The target, a MurNAc-LAA domain-containing protein from a Clostridiaceae bacterium: MNAARTRRTERIWESERIDRIDHFVREYPVDLLLSIHHNATETHDVKGSEILVQIAYEHDGAGQELARCIETEYRALGRTIRPTKYQHSAKKPAFDRLYLLRTAYERGLLAVMSEYCFFDVDSELQLVLTDEGLTNEAEALTNDTHIANLRKN

The starting design, a 93-residue minibinder: MRVLIFVGYGSDTEGPSPLDLLSREILYRAPSPDDEEEEPPVELIIGISREELEELIEEAPPEDVPFYEKVLINRDQLERIARKVVERLRALR

Predicted structure:
């Protein structure tokens, strides 16, 4: 039980959270980091699916290719696909804004983050309340075609 | 292929976010044919527990409760998706 971790004083700041993830990635051989997220906004009124990619691949490369594959699968499920995101840090524009993607890249690890839906919008949340909906999302992320291509290389 | 699955809801940005307090993050490594062991990969659970989130919901202002309840549902569904992804990756071995 994580009872020793209180709401505020013992919660991990983003830097400590990233340090733990970084240690884990160094301790275990990994070819790909796949981040599975669902999105939200302060206004609770945005819809669609979105893939976030390490900024190094903004013009070409493995991250962009993987994102395109996932977006194609999501589109086949009827999802509105928001533009692929390559977010630069405001403080360090040469680095990814998302610490997970940045940490992975600094360790030579390909990483992508999938935001399948905006769970704070009722019609979006409905997409992931059923086993069929969860299966659709999981299959889109793991379609044999793009995963098999990664395994060949 | 050795895939690390990160499942989370919370800020993965620069600086603290209120959403960080609501997150629960799981790191799960899918089994690989290159592994010497057949044990599941190490999981690291970061963030607020389900019980802590339920306590937060009980104490929350009424206007925030609907969003926090969706956070709770979303965390459960993300864990289920992660398990399905792992099962699919294992089957590809």
């Amino acid at each position: 039980m994580n009872a020793a971790r209180t709401r505020r004083t013992e919660r991990i700041w983003e830097s400590e959270r990233i340090d733990r993830i970084d240690h884990f990635v160094r301790e275990y051989p990994v070819d790909l980091l796949l981040s599975i997220h669902h999105n939200a906004t302060e206004t609770h009124d945005v819809k669609g699916s979105e893939i976030l990619v390490q900024i190094a691949y903004e013009h070409d490369g493995a991250g962009q290719e993987l994102a395109r594959c996932i977006e194609t699968e999501y589109r086949a499920l009827g999802r509105t696909i928001r533009p692929t995101k390559y977010q630069h840090s405001a403080k360090k524009p040469a680095f990814d804004r998302l610490y997970l993607l940045r940490t992975a890249y600094e360790r030579g690890l390909l990483a992508v983050m999938s935001e399948y839906c905006f769970f704070d919008v009722d019609s979006e949340l409905q997409l992931v309340l059923t086993d069929e909906g969860l299966t659709n999302e999981a299959e889109a992320l793991t379609n044999d075609t793009h995963i098999a291509n990664l395994r060949k290389n | 292929m050795r895939v690390l699955i990160f499942v989370g809801y919370g800020s993965d940005t620069e600086g603290p976010s209120p959403l960080d307090l609501l997150s629960r993050e799981i790191l799960y490594r899918a089994p690989s044919p290159d592994d010497e062991e057949e044990e599941p990969p190490v999981e690291l659970i970061i963030g607020i527990s389900r019980e802590e989130l339920e306590e937060l919901i009980e104490e929350a202002p009424p206007e925030d409760v609907p969003f926090y309840e969706k956070v709770l549902i979303n965390r459960d569904q993300l864990e289920r998706i992660a398990r399905k992804v792992v099962e699919r990756l294992r089957a590809l071995r």

The binder's first strand paired with the target strand running from Leu32 to Ile36. On one side, the binder's other strands and a loop lay against the target's Arg17, Phe24, Tyr28 and the stretch from Ser89 to Arg102. On the other, its second helix covered the target's Phe119, Leu125 and the helix bearing Leu134 and Thr142. All structures and binding effects described here were computed, and none was measured.

## Design 1: positions 4, 44 and 88

Taken together, lysine in place of the binder's Leu4, glutamine in place of Leu44 and methionine in place of Arg88 appeared neutral for predicted binding. Lys4 kept the strand pairing and still lay against the target's Phe24, Val30 and Leu33, presumably through its hydrocarbon stem. Met88 gave up a salt bridge to target Glu139 but retained the packing. The starting design remained the best so far.

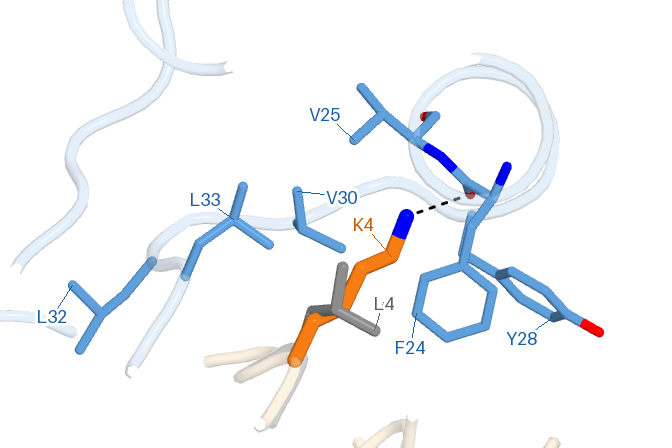
Lysine in place of Leu4 near target Phe24, Val30 and Leu33, with the old side chain gray, the new one orange and target residues blue. Only one of the repeated predictions is pictured each time, with dashes for its possible hydrogen bonds; some don't hold up in repeat predictions, and the text doesn't count them.

## Design 2: positions 14, 16 and 21

The variant with histidine in place of Glu14, lysine in place of Pro16 and lysine in place of Leu21 was predicted to bind about as strongly as the start. All three positions lost steady contact, including the salt bridge from binder Glu14 to target Arg102. These loop contacts may have contributed little, or a new backbone hydrogen bond from binder Asp12 to target Ala40 may have compensated.

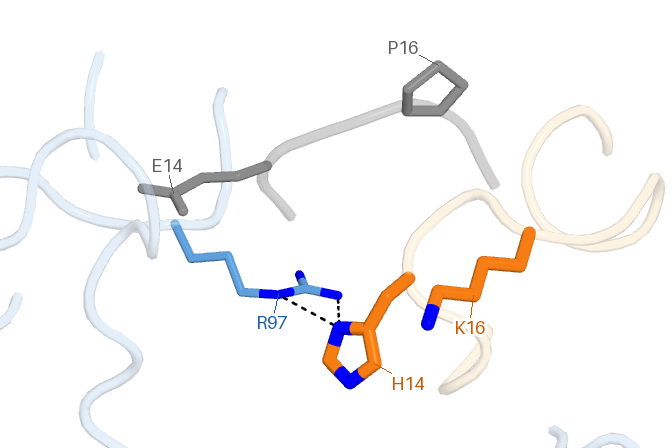
Histidine in place of Glu14 and lysine in place of Pro16, with target Arg97 and the old binder laid onto the new pose.

## Design 3: positions 27, 29 and 44

With alanine in place of Leu27, histidine in place of Arg29 and valine in place of Leu44, modelled affinity held steady. On the binder's second strand, even the small Ala27 reached target Phe24, and His29 stayed against target Tyr28, though without the hydrogen bond to target Pro29. Val44 lost touch with target Arg20 at no evident cost.

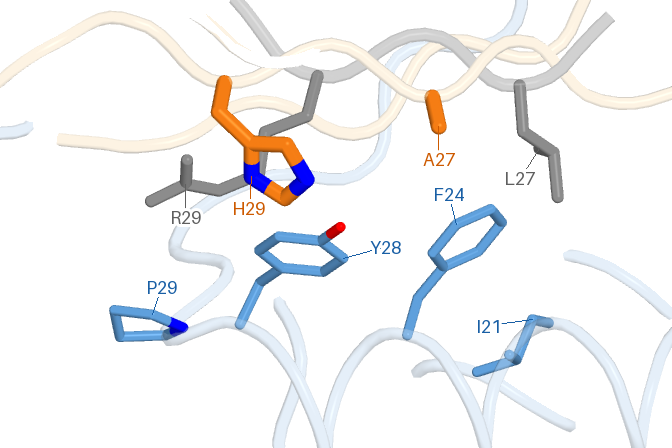
Histidine in place of Arg29 and alanine in place of Leu27, beside target Phe24, Tyr28 and Pro29.

## Design 4: positions 48, 81 and 92

Putting valine in place of Ile48, tryptophan in place of Ile81 and methionine in place of Leu92 weakened predicted binding. Ile81, on the binder's second helix, had fitted among target Ile36, Leu134 and Glu137. Tryptophan touched more of the target, but neighboring helix contacts slipped, suggesting crowding. Met92 also lost a backbone hydrogen bond to target Arg151, so the cause was uncertain. The design was set aside.

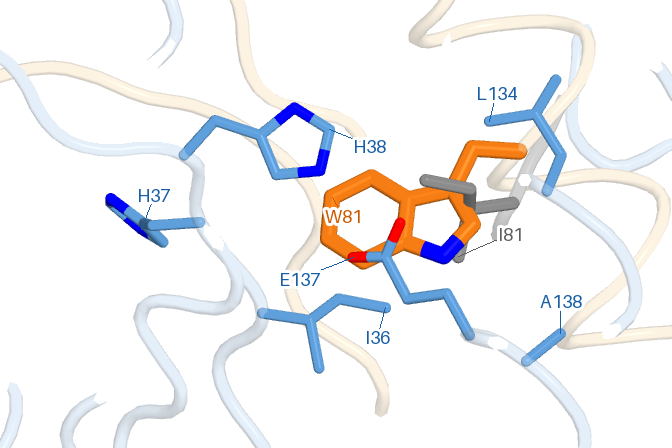
Tryptophan in place of Ile81 among target Ile36, His38, Leu134 and Glu137.

## Design 5: positions 71 and 88

Phenylalanine in place of Val71 and tyrosine in place of Arg88 would probably leave binding untouched, by the prediction. Phe71 met the same target residue as valine had, Phe119. Tyr88 lay along target Ala138, Glu139 and Thr142 without arginine's salt bridge or hydrogen bond, another hint that those bonds were dispensable.

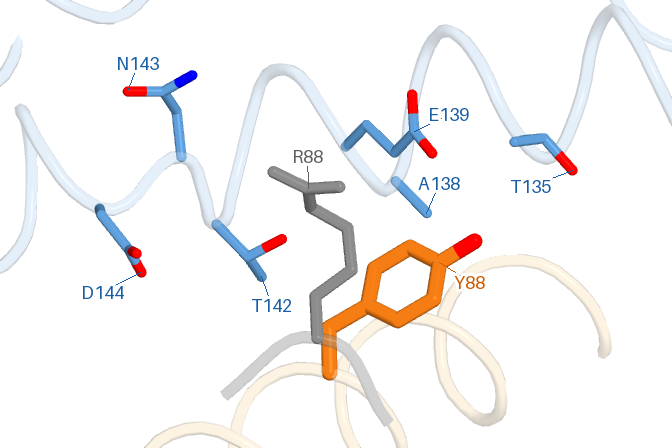
Tyrosine in place of Arg88 beside target Ala138, Glu139 and Thr142.

## Design 6: positions 46, 52 and 88

The expectation for asparagine in place of Ile46, valine in place of Glu52 and lysine in place of Arg88 was unchanged binding. Asn46 kept its contact with target Ile12, and Val52 picked up target Arg8. Lys88, although still positive, made no salt bridge and rested only on target Thr142.

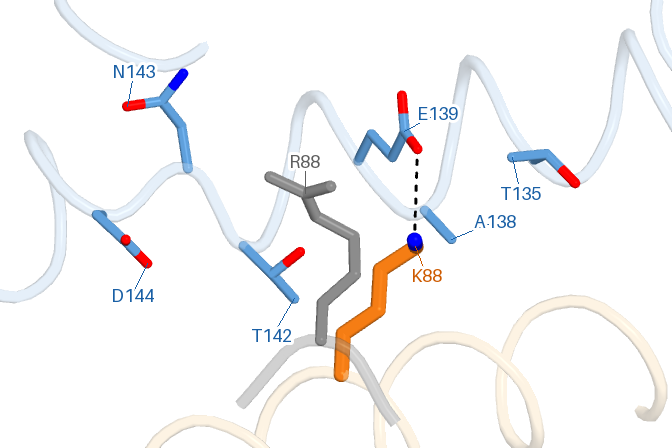
Lysine in place of Arg88 near target Glu139 and Thr142.

## Design 7: positions 14 and 56

As a pair, methionine in place of Glu14 and glutamate in place of Leu56 appeared neutral in the model. Met14 could not replace the polar bonds to target Ser89 and Arg102 and only grazed target Arg97, so the acid again seemed optional. Binder position 56 was out of steady contact before and after.

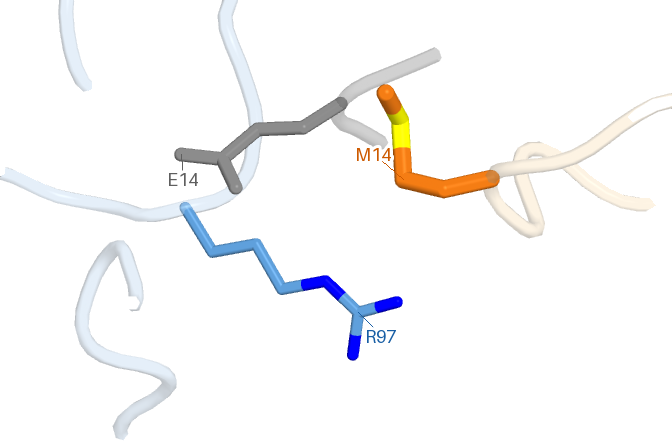
Methionine in place of Glu14, with target Arg97 and the old binder laid onto the new pose.

## Design 8: positions 4, 16 and 21

The variant carrying methionine in place of Leu4, arginine in place of Pro16 and glutamine in place of Leu21 seemed, in prediction, to bind about as well as the start. Flexible and hydrophobic, Met4 preserved leucine's contacts and added target Val25. The two loop residues hardly reached the target. The starting design was still the best so far.

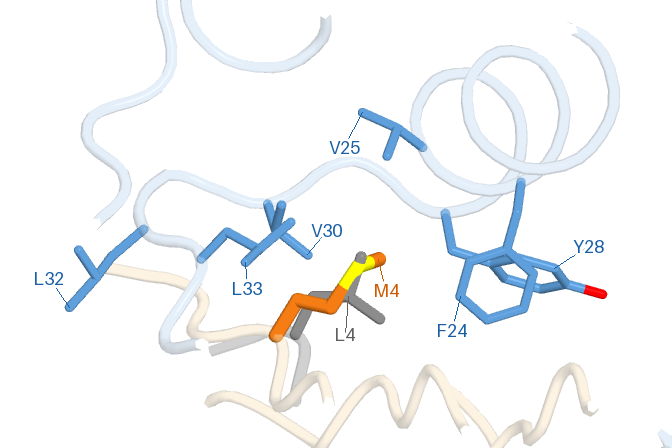
Methionine in place of Leu4 among target Phe24, Val25, Val30 and Leu33.

## Design 9: positions 45 and 70

With aspartate in place of Ile45 and phenylalanine in place of Lys70, computed affinity fell. Phe70 still covered target Phe119 and Leu125, but lost the salt bridge to target Asp122 and the hydrogen bond to the backbone of target Asp120. That acidic loop plausibly preferred lysine. Asp45 made no steady contact, yet a charge on the binder's third strand could also have hurt. Neither substitution was kept.

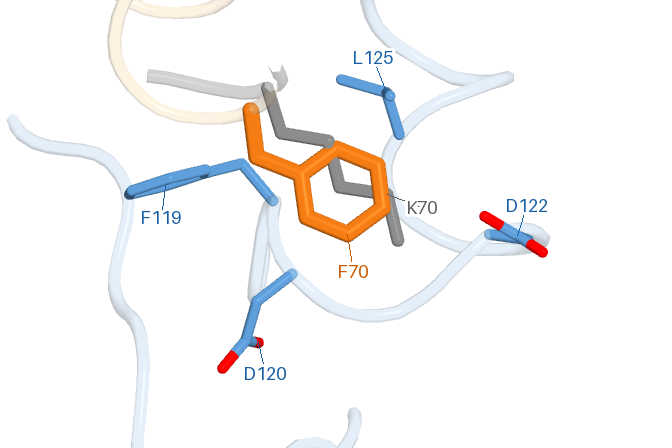
Phenylalanine in place of Lys70 beside target Phe119, Asp120, Asp122 and Leu125.

## Design 10: positions 11, 21 and 29

Introducing proline in place of Ser11, histidine in place of Leu21 and phenylalanine in place of Arg29 strengthened predicted binding. Phe29 traded a hydrogen bond for packing against both target Phe24 and Tyr28, a natural setting for an aromatic ring. Pro11 and His21 had no steady contacts, but proline may have shaped the loop, where binder Asp12 gained a salt bridge to target Arg17. The credit could not be divided, and all three were carried forward as the best design so far.

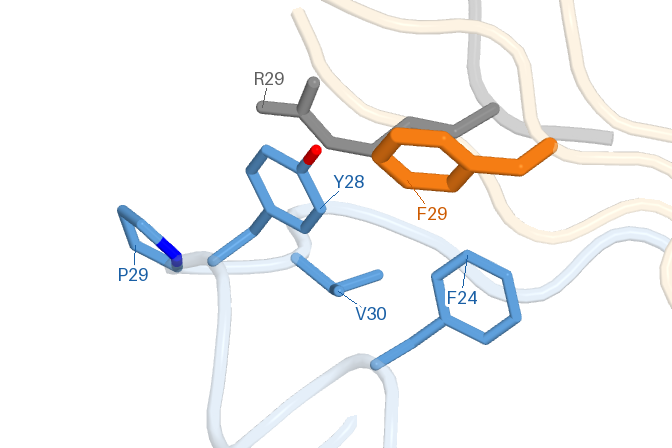
Phenylalanine in place of Arg29 beside target Phe24 and Tyr28.

## Design 11: positions 4, 7 and 88

Phenylalanine in place of Leu4, methionine in place of Val7 and tyrosine in place of Arg88 were predicted to compromise binding relative to design 10. Phe4 additionally reached target Ile21, and Met7 pressed more closely on target Ile36. Since Tyr88 had been tolerated earlier, extra bulk on the paired strand was the likelier cause, though the contacts did not establish it.

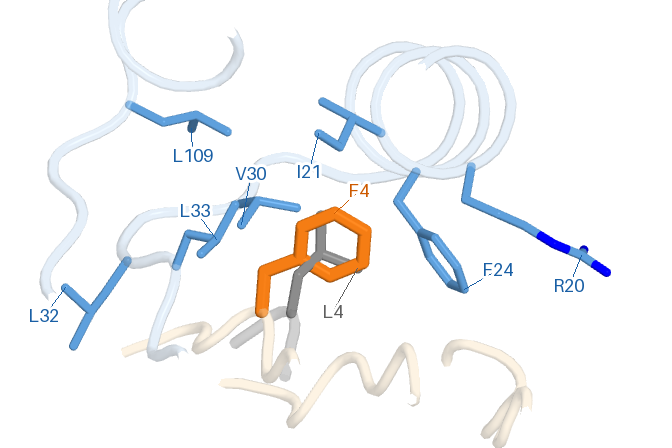
Phenylalanine in place of Leu4 among target Ile21, Phe24, Val30 and Leu33.

## Design 12: positions 4, 29 and 78

The expected effect of methionine in place of Leu4, tryptophan in place of Phe29 and phenylalanine in place of Leu78 was weaker binding than design 10. Met4 and Trp29 kept their predecessors' partners. Phe78 lost target Ile36, and neighboring binder Gln77 lost its hydrogen bond to target Val128. The ring may have displaced the helix, although Trp29 could not be cleared.

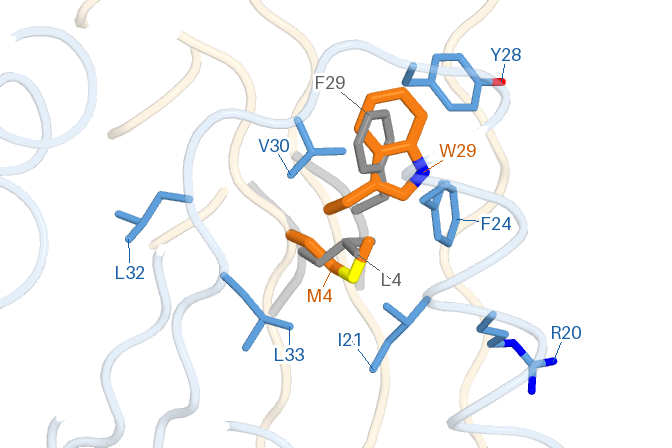
Methionine in place of Leu4 and tryptophan in place of Phe29, near target Phe24, Tyr28 and Leu33.

## Design 13: positions 6 and 56

Together, leucine in place of Phe6 and valine in place of Leu56 appeared to disfavor modelled binding. Leu6 still touched target Ile21, Leu33 and Leu100, but perhaps filled that hydrophobic space less fully, and binder Asp12 lost its hydrogen bond to target Leu100. Val56 lay off the interface, where any effect would have been indirect. Design 10 stood.

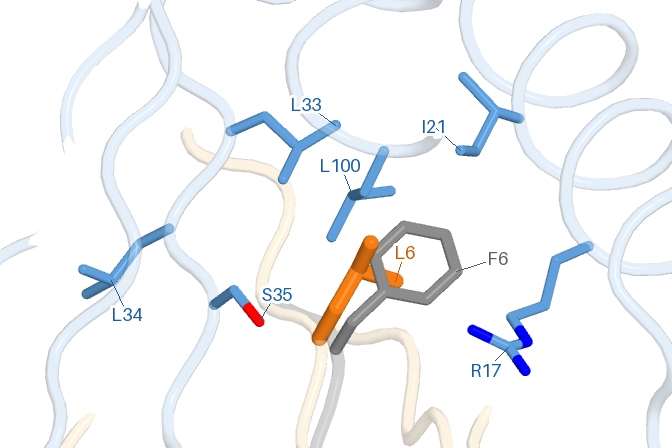
Leucine in place of Phe6 among target Ile21, Leu33 and Leu100.

## Design 14: positions 2, 13 and 44

The variant with glutamine in place of Arg2, serine in place of Thr13 and valine in place of Leu44 was predicted to bind less strongly than the best design so far. Ser13 and Val44 kept their contacts. Gln2 preserved the strand pairing but left target Tyr28, which also lost a hydrogen bond from binder Glu37. Reduced coverage of that tyrosine was a possible reason.

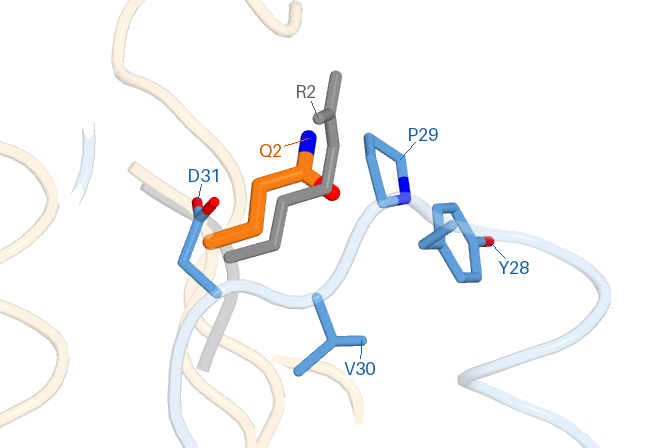
Glutamine in place of Arg2 near target Tyr28, Pro29 and Asp31.

## Design 15: positions 2 and 41

With alanine in place of Arg2 and lysine in place of Pro41, predicted affinity rose above that of design 10. Ala2 shed arginine's side-chain contacts but kept backbone bonds to target Asp31. Where proline had made no steady contact, Lys41 on the third strand lay against target Phe24 and hydrogen-bonded to target Tyr28, which binder Glu38 now touched too. Lysine's long stem and polar tip seemed well matched to these rings. Both substitutions entered the new best design so far.

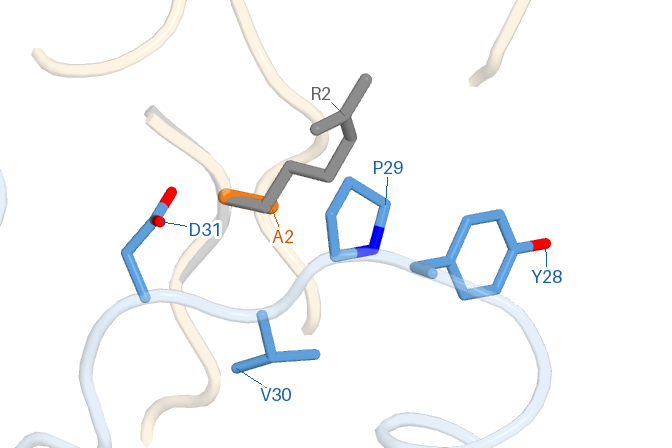
Alanine in place of Arg2 near target Tyr28, Pro29 and Asp31.

## Design 16: positions 2 and 92

Arginine in place of Ala2 and arginine in place of Leu92 left computed binding about where design 15 had it. Arg2 regained target Tyr28 and Pro29, while Arg92 lost only a marginal contact with target Thr142. Restoring Arg2 without penalty suggested that Lys41 had supplied the preceding gain. The substitutions were not kept.

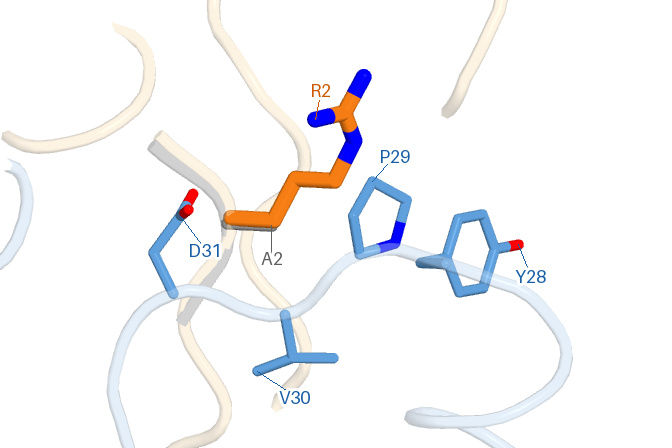
Arginine in place of Ala2 beside target Tyr28, Pro29 and Asp31.

## Design 17: positions 2, 27 and 47

Arginine in place of Ala2, isoleucine in place of Leu27 and asparagine in place of Gly47 would probably compromise binding, according to the model. Ile27 shifted from target Phe24 to Arg20, and binder Leu4 lost target Val30 and Leu33. Arg2 had just been tolerated, so the branched Ile27, or Asn47 away from the interface, may have disturbed the binder's sheet. Design 15 stood.

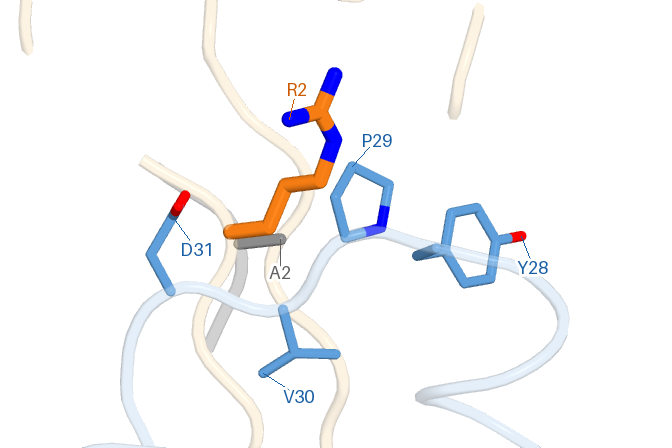
Arginine in place of Ala2 near target Pro29 and Asp31.

## Design 18: positions 14, 84 and 89

For aspartate in place of Glu14, phenylalanine in place of Lys84 and methionine in place of Leu89, the prediction was weaker binding than design 15. Asp14 kept the bonds to target Ser89 and Arg102, and Met89 added target Ile147. Phe84 forfeited a salt bridge to target Asp131 and a hydrogen bond to target Thr135, the most plausible cause, though it was not tested alone.

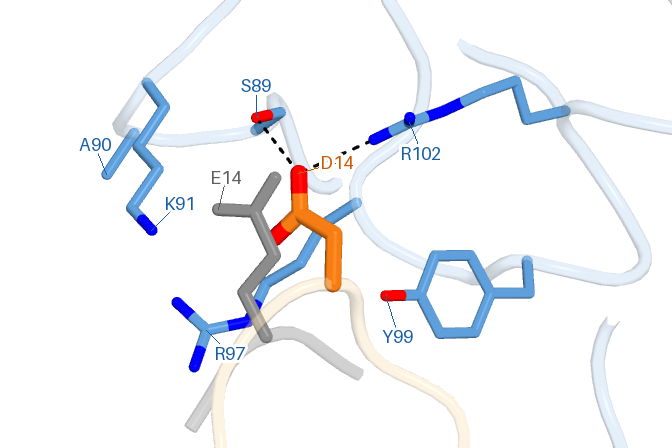
Aspartate in place of Glu14 near target Ser89, Arg97, Tyr99 and Arg102.

## The final design

The best overall was design 15: MAVLIFVGYGPDTEGPSPLDHLSREILYFAPSPDDEEEEPKVELIIGISREELEELIEEAPPEDVPFYEKVLINRDQLERIARKVVERLRALR

It differed from the start by Ala2, Pro11, His21, Phe29 and Lys41. Its predicted binding was far better, and its interface was modelled with confidence.

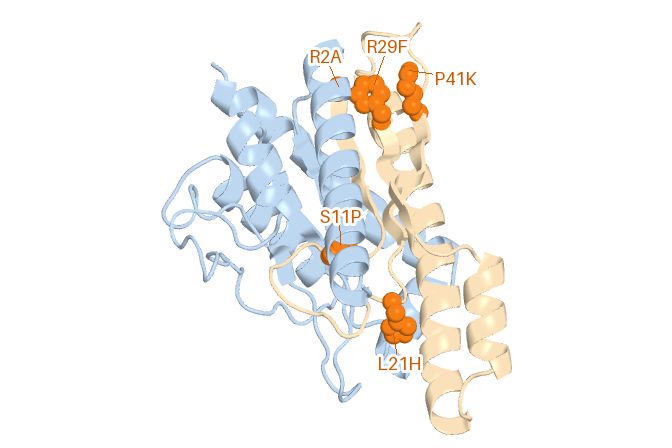
The final complex, with the target pale blue, the binder pale orange and side chains that differ from the start as orange spheres.

## What the target wants

Most substitutions were tested in groups, so preferences at single positions were inferred. The predictions favored a binder strand paired with target Asp31 to Ile36, with leucine or a similarly slender side chain at binder position 4 and phenylalanine at 6. Both improvements added packing on target Phe24 and Tyr28, through binder Phe29 and Lys41. The first also brought Pro11 and a salt bridge from binder Asp12 to target Arg17.

Along the binder's second helix, the predictions favored aliphatic Leu78 and Ile81 over target Ile36, flanked by Lys70 and Lys84 facing target Asp122 and Asp131. Every design that put an aromatic ring at one of these four positions fared worse, as did the one that enlarged both binder positions 4 and 7, so those changes looked best avoided. Binder positions 2, 14, 16, 21 and 88 accepted quite different side chains and appeared to offer the most freedom.